Engineer: How does a nanobody grip a strand where exposed backbone and polar side chains lie beside a hydrophobic patch? That is the problem posed by UPF0102 protein SAMN02745118_01398, from Halanaerobiales.

The target is: MMLSKQELGRLGEKLASKYLLKKEYQIIEQNYRCRLGEIDIIAYKDNYFIFVEVKAKQNQNFGLPQEEVDFRKQQKIQQVARYYISQNPDLNVDFRFDVIAILYQGDDDYQLSHLRNAFSVV

The starting nanobody, numbered sequentially rather than by an antibody scheme, is: EVQLVESGGGLVKPGGSLRLSCAASGFPSNIIYSAWFRQAPGKEREFVSAISLGRKTTYADSVKGRFTISRDNAKNSLYLQMNSLRAEDTAVYYCARADQYTKDVDEDDFDYWGQGTLVTVSS

Predicted structure:
């Protein structure tokens, strides 16, 4: 059964969060938003804040969604991340940017990939 | 040892305001999700409001527009500004912390609790 775009996005974020928790990440934020933009998930592990972009698609013959984040989107995510860190100056942490891509195939069937360090810190 | 201590409760007339505070000590990290819950006499404890490290806020429908949650990370403190108080707001208010952010706030997700501060709204 086809999900709406909104339903697919919510499912993708739910699956990504479940995956991250299973991999022993701490979930710090979901759907964080400020004047500069938005971040789907902010997680923490091993003294890193991990800013995660979630990409979800359904019913595709092509496999997982393309993991690339375009340059303009990268710049927005980087700006939001630096703002977030600046608001918490007591934290002495590193940070990185990941992508989680999900292909939903119906019912309980899906594929997930986690691309760590998907784009650089600038 | 970790400790959460609420203050600011008291007796107030309907339509009045109170500001609750929660001081935290002994926590090894300030990477935390913080919330207020309340329990009226004879009722189950219920969610009031939550705030993430990044200050994203969530409110129960019954308090939305009247209560404001905030945090001061430098003082390791959590606040609840309560305006337009009603008799139904009478309860013991609890400060709570969790290590994980969750969209659907459930009291079972919170591992650390204060002892509570009583708010009574009465004529």
């Amino acid at each position: 059964m086809m999900l709406s775009k909104q339903e697919l996005g919510r499912l993708g974020e739910k699956l990504a969060s479940k995956y991250l928790l299973k991999k022993e990440y701490q979930i710090i934020e979901q759907n964080y938003r400020c004047r500069l933009g938005e971040i789907d998930i902010i997680a923490y592990k091993d003294n890193y804040f991990i800013f995660v972009e979630v990409k979800a698609k359904q019913n595709q013959n092509f496999g997982l969604p393309q993991e690339e984040v375009d340059f303009r989107k990268q710049q927005k995510i980087q700006q939001v991340a630096r703002y977030y860190i600046s608001q918490n100056p007591d934290l002495n942490v590193d940070f990185r940017f990941d992508v989680i891509a999900i292909l939903y195939q119906g019912d309980d069937d899906y594929q997930l990939s986690h691309l760590r360090n998907a784009f650089s810190v600038v | 040892e970790v400790q959460l201590v609420e203050s600011g409760g008291g007796l107030v007339k309907p339509g009045g305001s109170l500001r609750l505070s929660c001081a935290a000590s002994g926590f090894p990290s300030n990477i935390i999700y913080s919330a207020w819950f309340r329990q009226a006499p004879g009722k189950e404890r219920e969610f009031v409001s939550a705030i993430s490290l990044g200050r994203k806020t969530t409110y129960a429908d019954s308090v939305k527009g009247r209560f404001t949650i905030s945090r001061d990370n430098a003082k390791n403190s959590l606040y609840l500004q309560m305006n337009s108080l009603r008799a139904e707001d009478t309860a013991v208010y609890y400060c709570a912390r969790a290590d994980q952010y969750t969209k659907d706030v459930d009291e079972d997700d919170f591992d650390y609790w204060g002892q509570g501060t009583l708010v009574t709204v009465s004529s």

Analyst: Every structure and binding effect here is a model's prediction, plausible but unmeasured. The binder's CDR3 follows the target strand from Gln26 to Gln30, while CDR2 hydrogen-bonds to target Glu29. Binder Ile31, in CDR1, and Leu53, in CDR2, cover the patch around target Ile28.

Engineer: What comes of leucine 53 to histidine with glutamine 100 to isoleucine?

Analyst: A large predicted loss. Leu53 rests against target Ile28, Phe49 and Asn88, and Gln100, in CDR3, hydrogen-bonds to the target's Ile27 backbone. The variant cannot be placed reliably. Either polarity in the patch or branching beside the strand could be responsible.

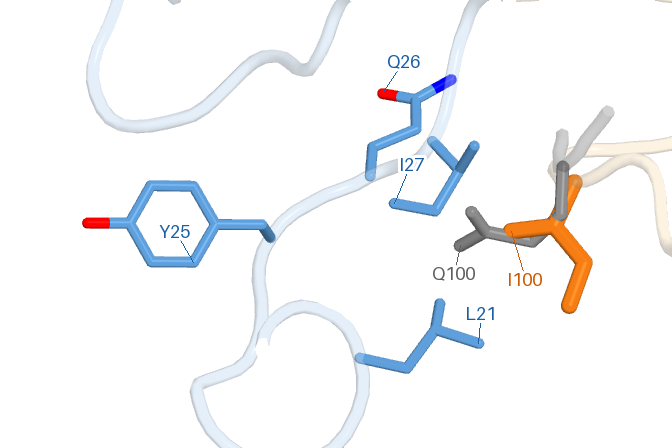
Glutamine 100 to isoleucine, overlaid on the earlier pose near target Gln26 and Ile27, with the old side chain gray, the new orange and the target blue. The close-ups each come from a single predicted structure, whose polar contacts are dashed; a bond that most other predictions lack is treated as absent in the text.

Engineer: And proline 28 to lysine with glutamine 100 to asparagine?

Analyst: This pair is predicted to bind better and becomes the baseline. The shorter Asn100 keeps the bond to target Ile27 but stops leaning on Gln26. Binder position 28, in CDR1, has no persistent contact either way. Neither replacement can take the credit alone.

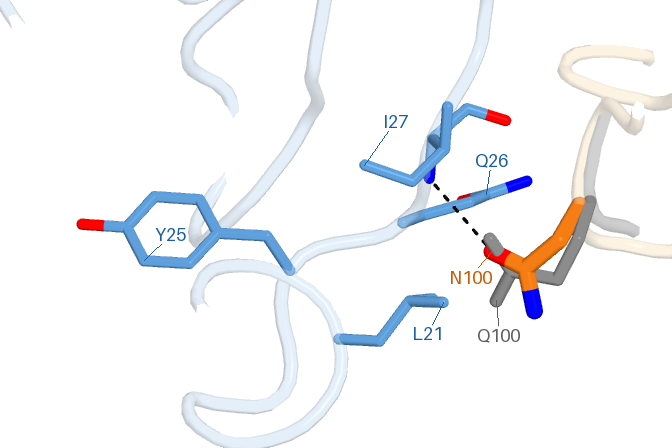
Glutamine 100 to asparagine, beside target Gln26 and Ile27.

Engineer: What about aspartate 99 to leucine with asparagine 100 to serine?

Analyst: That is expected to hurt. Both CDR3 positions keep their hydrogen bonds, to target Gln26 and Ile27 respectively, and serine adds packing against Ile27. However, binder Arg55 loses a bond to the target's Gln87 backbone, suggesting that the effect reaches CDR2.

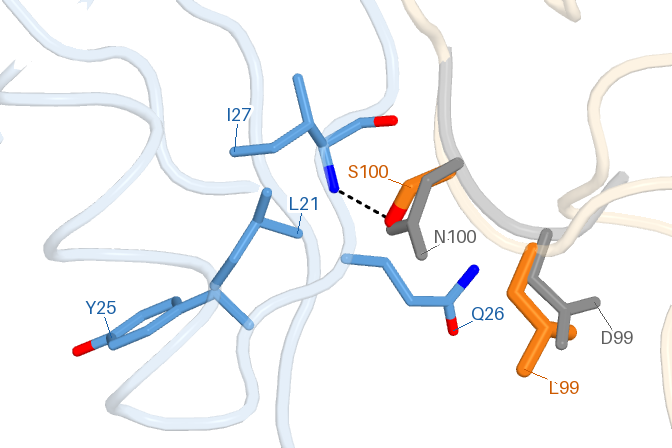
Aspartate 99 to leucine and asparagine 100 to serine, near target Gln26 and Ile27.

Engineer: Isoleucine 31 to proline with glycine 54 to proline?

Analyst: Strongly disfavored by the calculation. In the baseline, the Ile31 backbone bonds to target Gln26, and the Gly54 backbone to target Glu29. Proline restricts the backbone and lacks an amide hydrogen, which may explain why no dependable complex emerges.

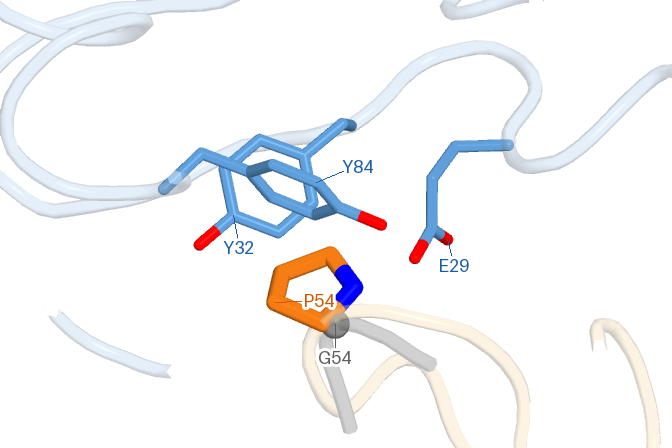
Glycine 54 to proline, overlaid on the earlier pose near target Glu29, Tyr32 and Tyr84.

Engineer: Suppose isoleucine 31 to proline comes with lysine 103 to aspartate?

Analyst: It is far less likely to bind, by the model, and its placement is uncertain. Lys103, in CDR3, forms a salt bridge with target Glu13 and contacts Gln30 and Asn31. Aspartate could repel that glutamate, but its effect cannot be separated from the proline's.

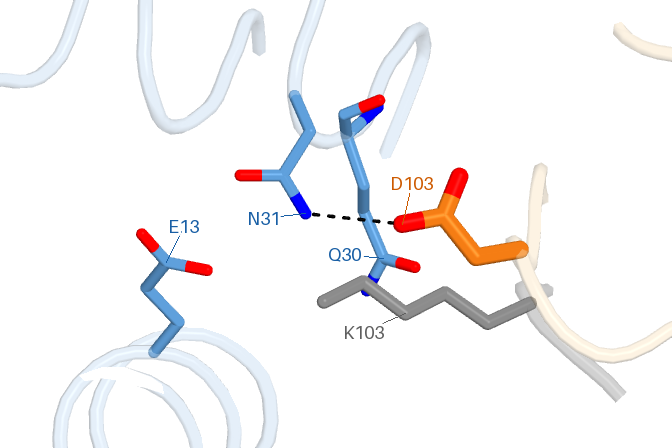
Lysine 103 to aspartate, with target Glu13, Gln30 and Asn31.

Engineer: How does isoleucine 31 to valine fare?

Analyst: It is predicted to bind worse. Valine retains the backbone bond to target Gln26 and still meets Ile28 and Phe49, but no longer reaches Tyr44 or Leu91. Isoleucine's extra carbon apparently helps fill this hydrophobic patch.

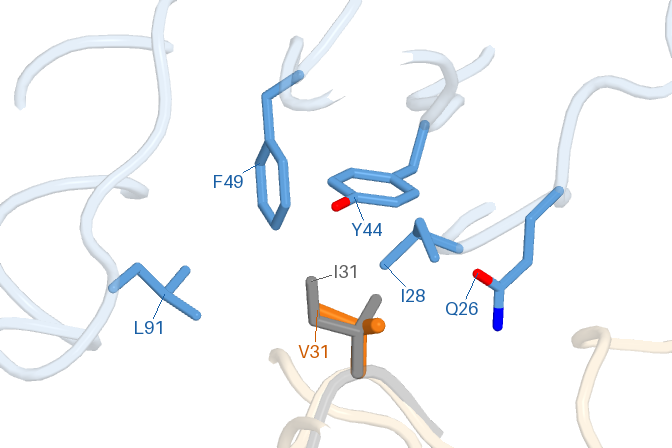
Isoleucine 31 to valine, among target Ile28, Tyr44, Phe49 and Leu91.

Engineer: And glycine 54 to proline alone?

Analyst: The calculation strongly disfavors it. Where glycine bonded to target Glu29, proline leaves no convincing bound arrangement. This replacement is enough for the predicted loss, perhaps because the loop cannot hold its shape.

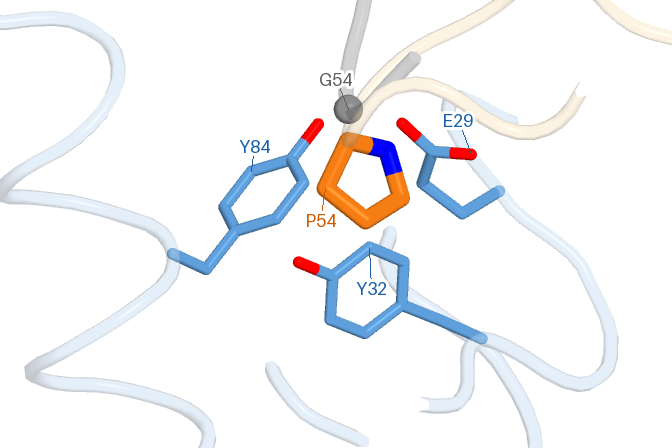
Glycine 54 to proline, superimposed on the earlier pose beside target Glu29, Tyr32 and Tyr84.

Engineer: What does isoleucine 32 to phenylalanine do?

Analyst: It brings a predicted gain and joins Lys28 and Asn100 in the baseline. This CDR1 isoleucine only grazes target Gln26, and phenylalanine has no lasting target contact, so contacts do not explain the result. The ring might support the binder's own loops.

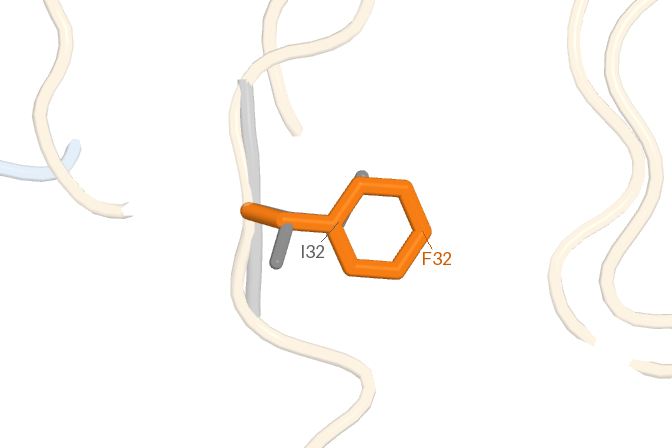
Isoleucine 32 to phenylalanine, with no target residue near enough to draw.

Engineer: Leucine 53 to methionine with glycine 54 to proline?

Analyst: That is expected to hurt badly. The baseline's CDR2 contacts with target Ile28, Phe49, Asn88 and Glu29 give way to an uncertain placement. The proline could account for this, so the step says little about methionine.

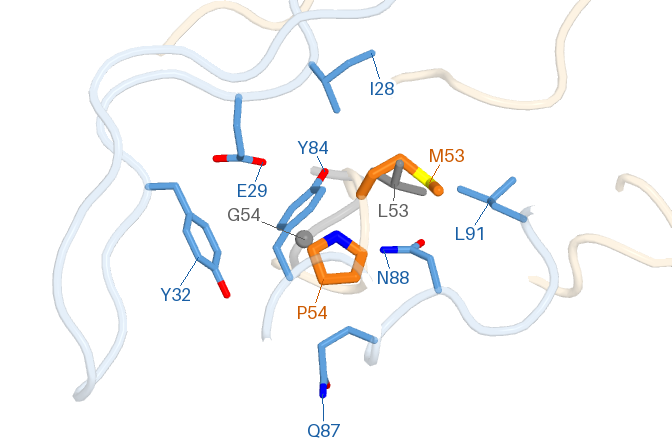
Leucine 53 to methionine and glycine 54 to proline, near target Ile28, Glu29 and Asn88.

Engineer: What about glycine 54 to proline alone, now that the binder has Phe32?

Analyst: Again a large predicted loss, without a reliable complex. Phe32 apparently cannot compensate for disturbing the backbone that meets target Glu29.

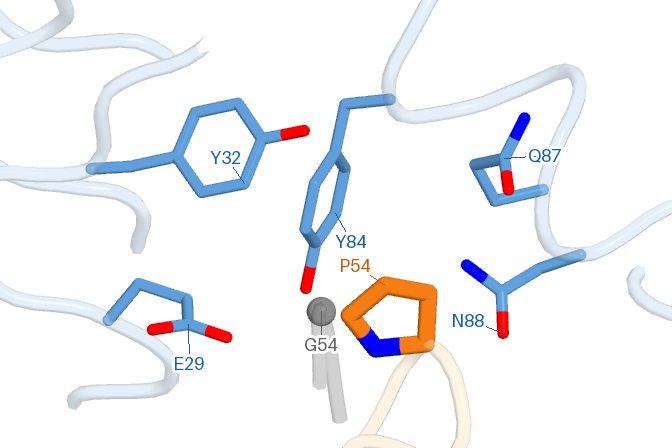
Glycine 54 to proline, with target Glu29, Gln87 and Asn88.

Engineer: And glycine 54 to proline with threonine 58 to histidine?

Analyst: The pair is predicted to bind far worse. Thr58, in CDR2, has no regular target partner, and histidine there does not restore a credible fit when proline replaces the glycine facing target Glu29.

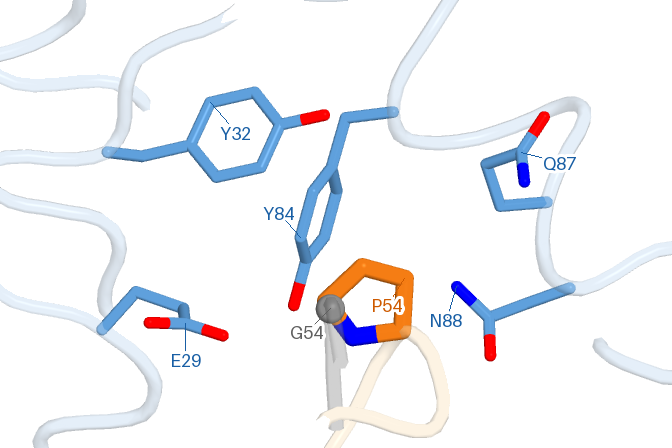
Glycine 54 to proline, near target Glu29, Tyr32 and Tyr84.

Engineer: What happens with arginine 55 to glycine?

Analyst: Binding is less likely, by the model. Arg55 hydrogen-bonds to the target's Gln87 backbone and to Asn88, whereas glycine merely brushes target Glu29. Binder Ile31 also loses target Leu91, and binder Leu53 loses Asn88. The long polar side chain may hold this side of the interface closed.

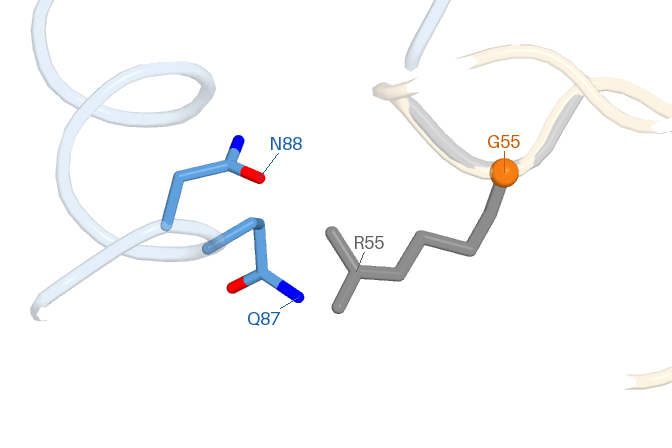
Arginine 55 to glycine, beside target Gln87 and Asn88.

Engineer: How about glycine 54 to asparagine?

Analyst: It is heavily disfavored by the calculation. Asparagine trades the backbone bond to target Glu29 for packing against Tyr84 and Gln87 and a bond to Asn88. Contacts appear elsewhere too, but binder Ile31, Leu53 and Arg55 lose those with target Leu91, Asn88 and Gln87, respectively. Since asparagine has an amide hydrogen, glycine's small size or backbone freedom is the likelier common explanation.

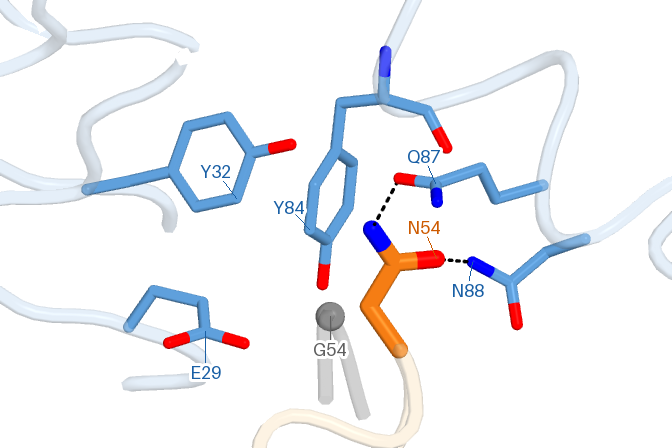
Glycine 54 to asparagine, among target Glu29, Tyr84, Gln87 and Asn88.

Engineer: Leucine 53 to phenylalanine?

Analyst: Predicted binding is about unchanged, so leucine stays. The ring keeps leucine's partners and adds target Tyr84 and Leu91, while binder Asn100 reaches target Leu21. But binder Ile31 loses Leu91, so packing may be mostly redistributed.

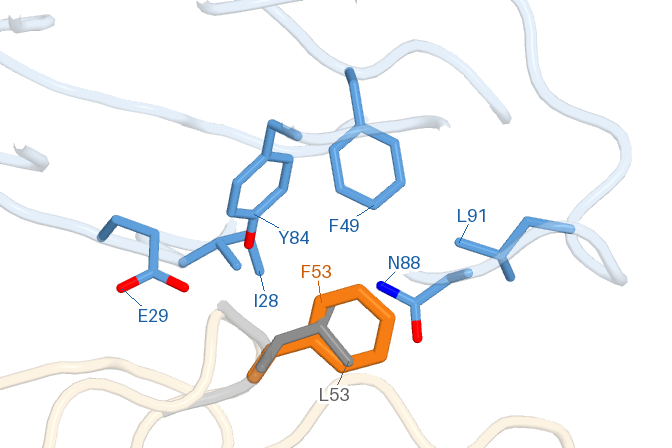
Leucine 53 to phenylalanine, with target Ile28, Phe49, Tyr84 and Leu91.

Engineer: What of asparagine 100 to tyrosine?

Analyst: A large predicted loss. Asparagine bonds to the target's Ile27 backbone, while the tyrosine variant finds no trustworthy position. The ring may be too bulky to sit beside the strand.

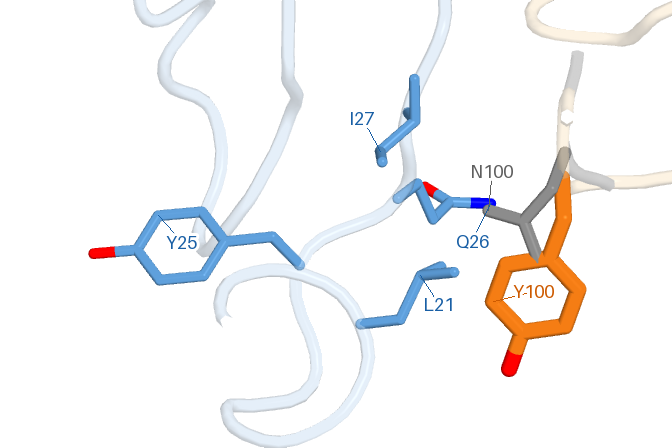
Asparagine 100 to tyrosine, near target Leu21, Tyr25 and Ile27.

Engineer: And tyrosine 101 to tryptophan?

Analyst: That is expected to hurt considerably. Both residues pair backbone to backbone with target Ile27, but tyrosine lies along Ile28, Glu29 and Gln30, whereas tryptophan packs only against Gln30. The larger ring probably fits this CDR3 position poorly.

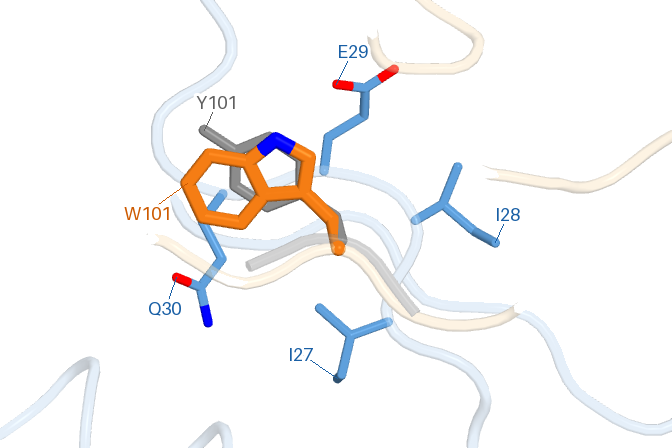
Tyrosine 101 to tryptophan, along target Ile27 to Gln30.

Engineer: Which design comes out best overall?

Analyst: The one carrying proline 28 to lysine, isoleucine 32 to phenylalanine and glutamine 100 to asparagine. It is predicted to bind far better than the start, with moderate confidence in its interface.

Its sequence is: EVQLVESGGGLVKPGGSLRLSCAASGFKSNIFYSAWFRQAPGKEREFVSAISLGRKTTYADSVKGRFTISRDNAKNSLYLQMNSLRAEDTAVYYCARADNYTKDVDEDDFDYWGQGTLVTVSS

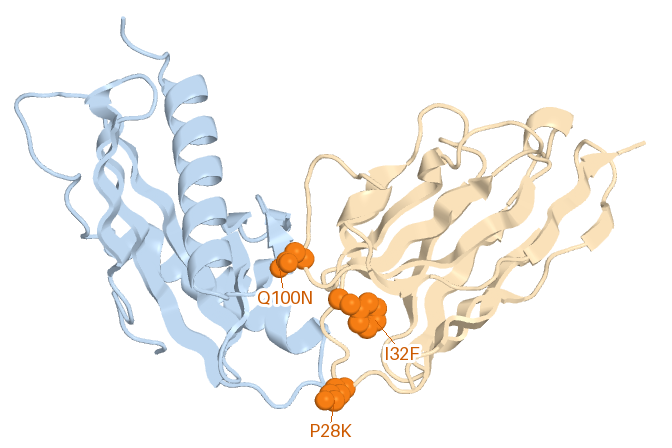
The whole final complex, with the target pale blue, the binder pale orange and the changed side chains as orange spheres.

Engineer: So what does this target want from a binder?

Analyst: The predictions favor hydrogen bonds along the strand, with well-fitted hydrophobic groups alongside. On the binder, that means isoleucine at 31 and leucine or phenylalanine at 53, covering target Ile28 and Phe49. Binder Ser52 and Gly54 meet target Glu29, and binder Arg55 reaches target Gln87 and Asn88. In CDR3, Asp99, a compact polar Asn100 and Tyr101 follow the strand. Binder Lys103 meets target Gln30 and Asn31, though its salt bridge is absent from the final model. Binder Phe32 is favored without steady contact.

The predictions argue against proline or asparagine at 54, trimming side chains at 31 or 55, and larger rings at 100 or 101. Extra contacts alone do not ensure a predicted gain.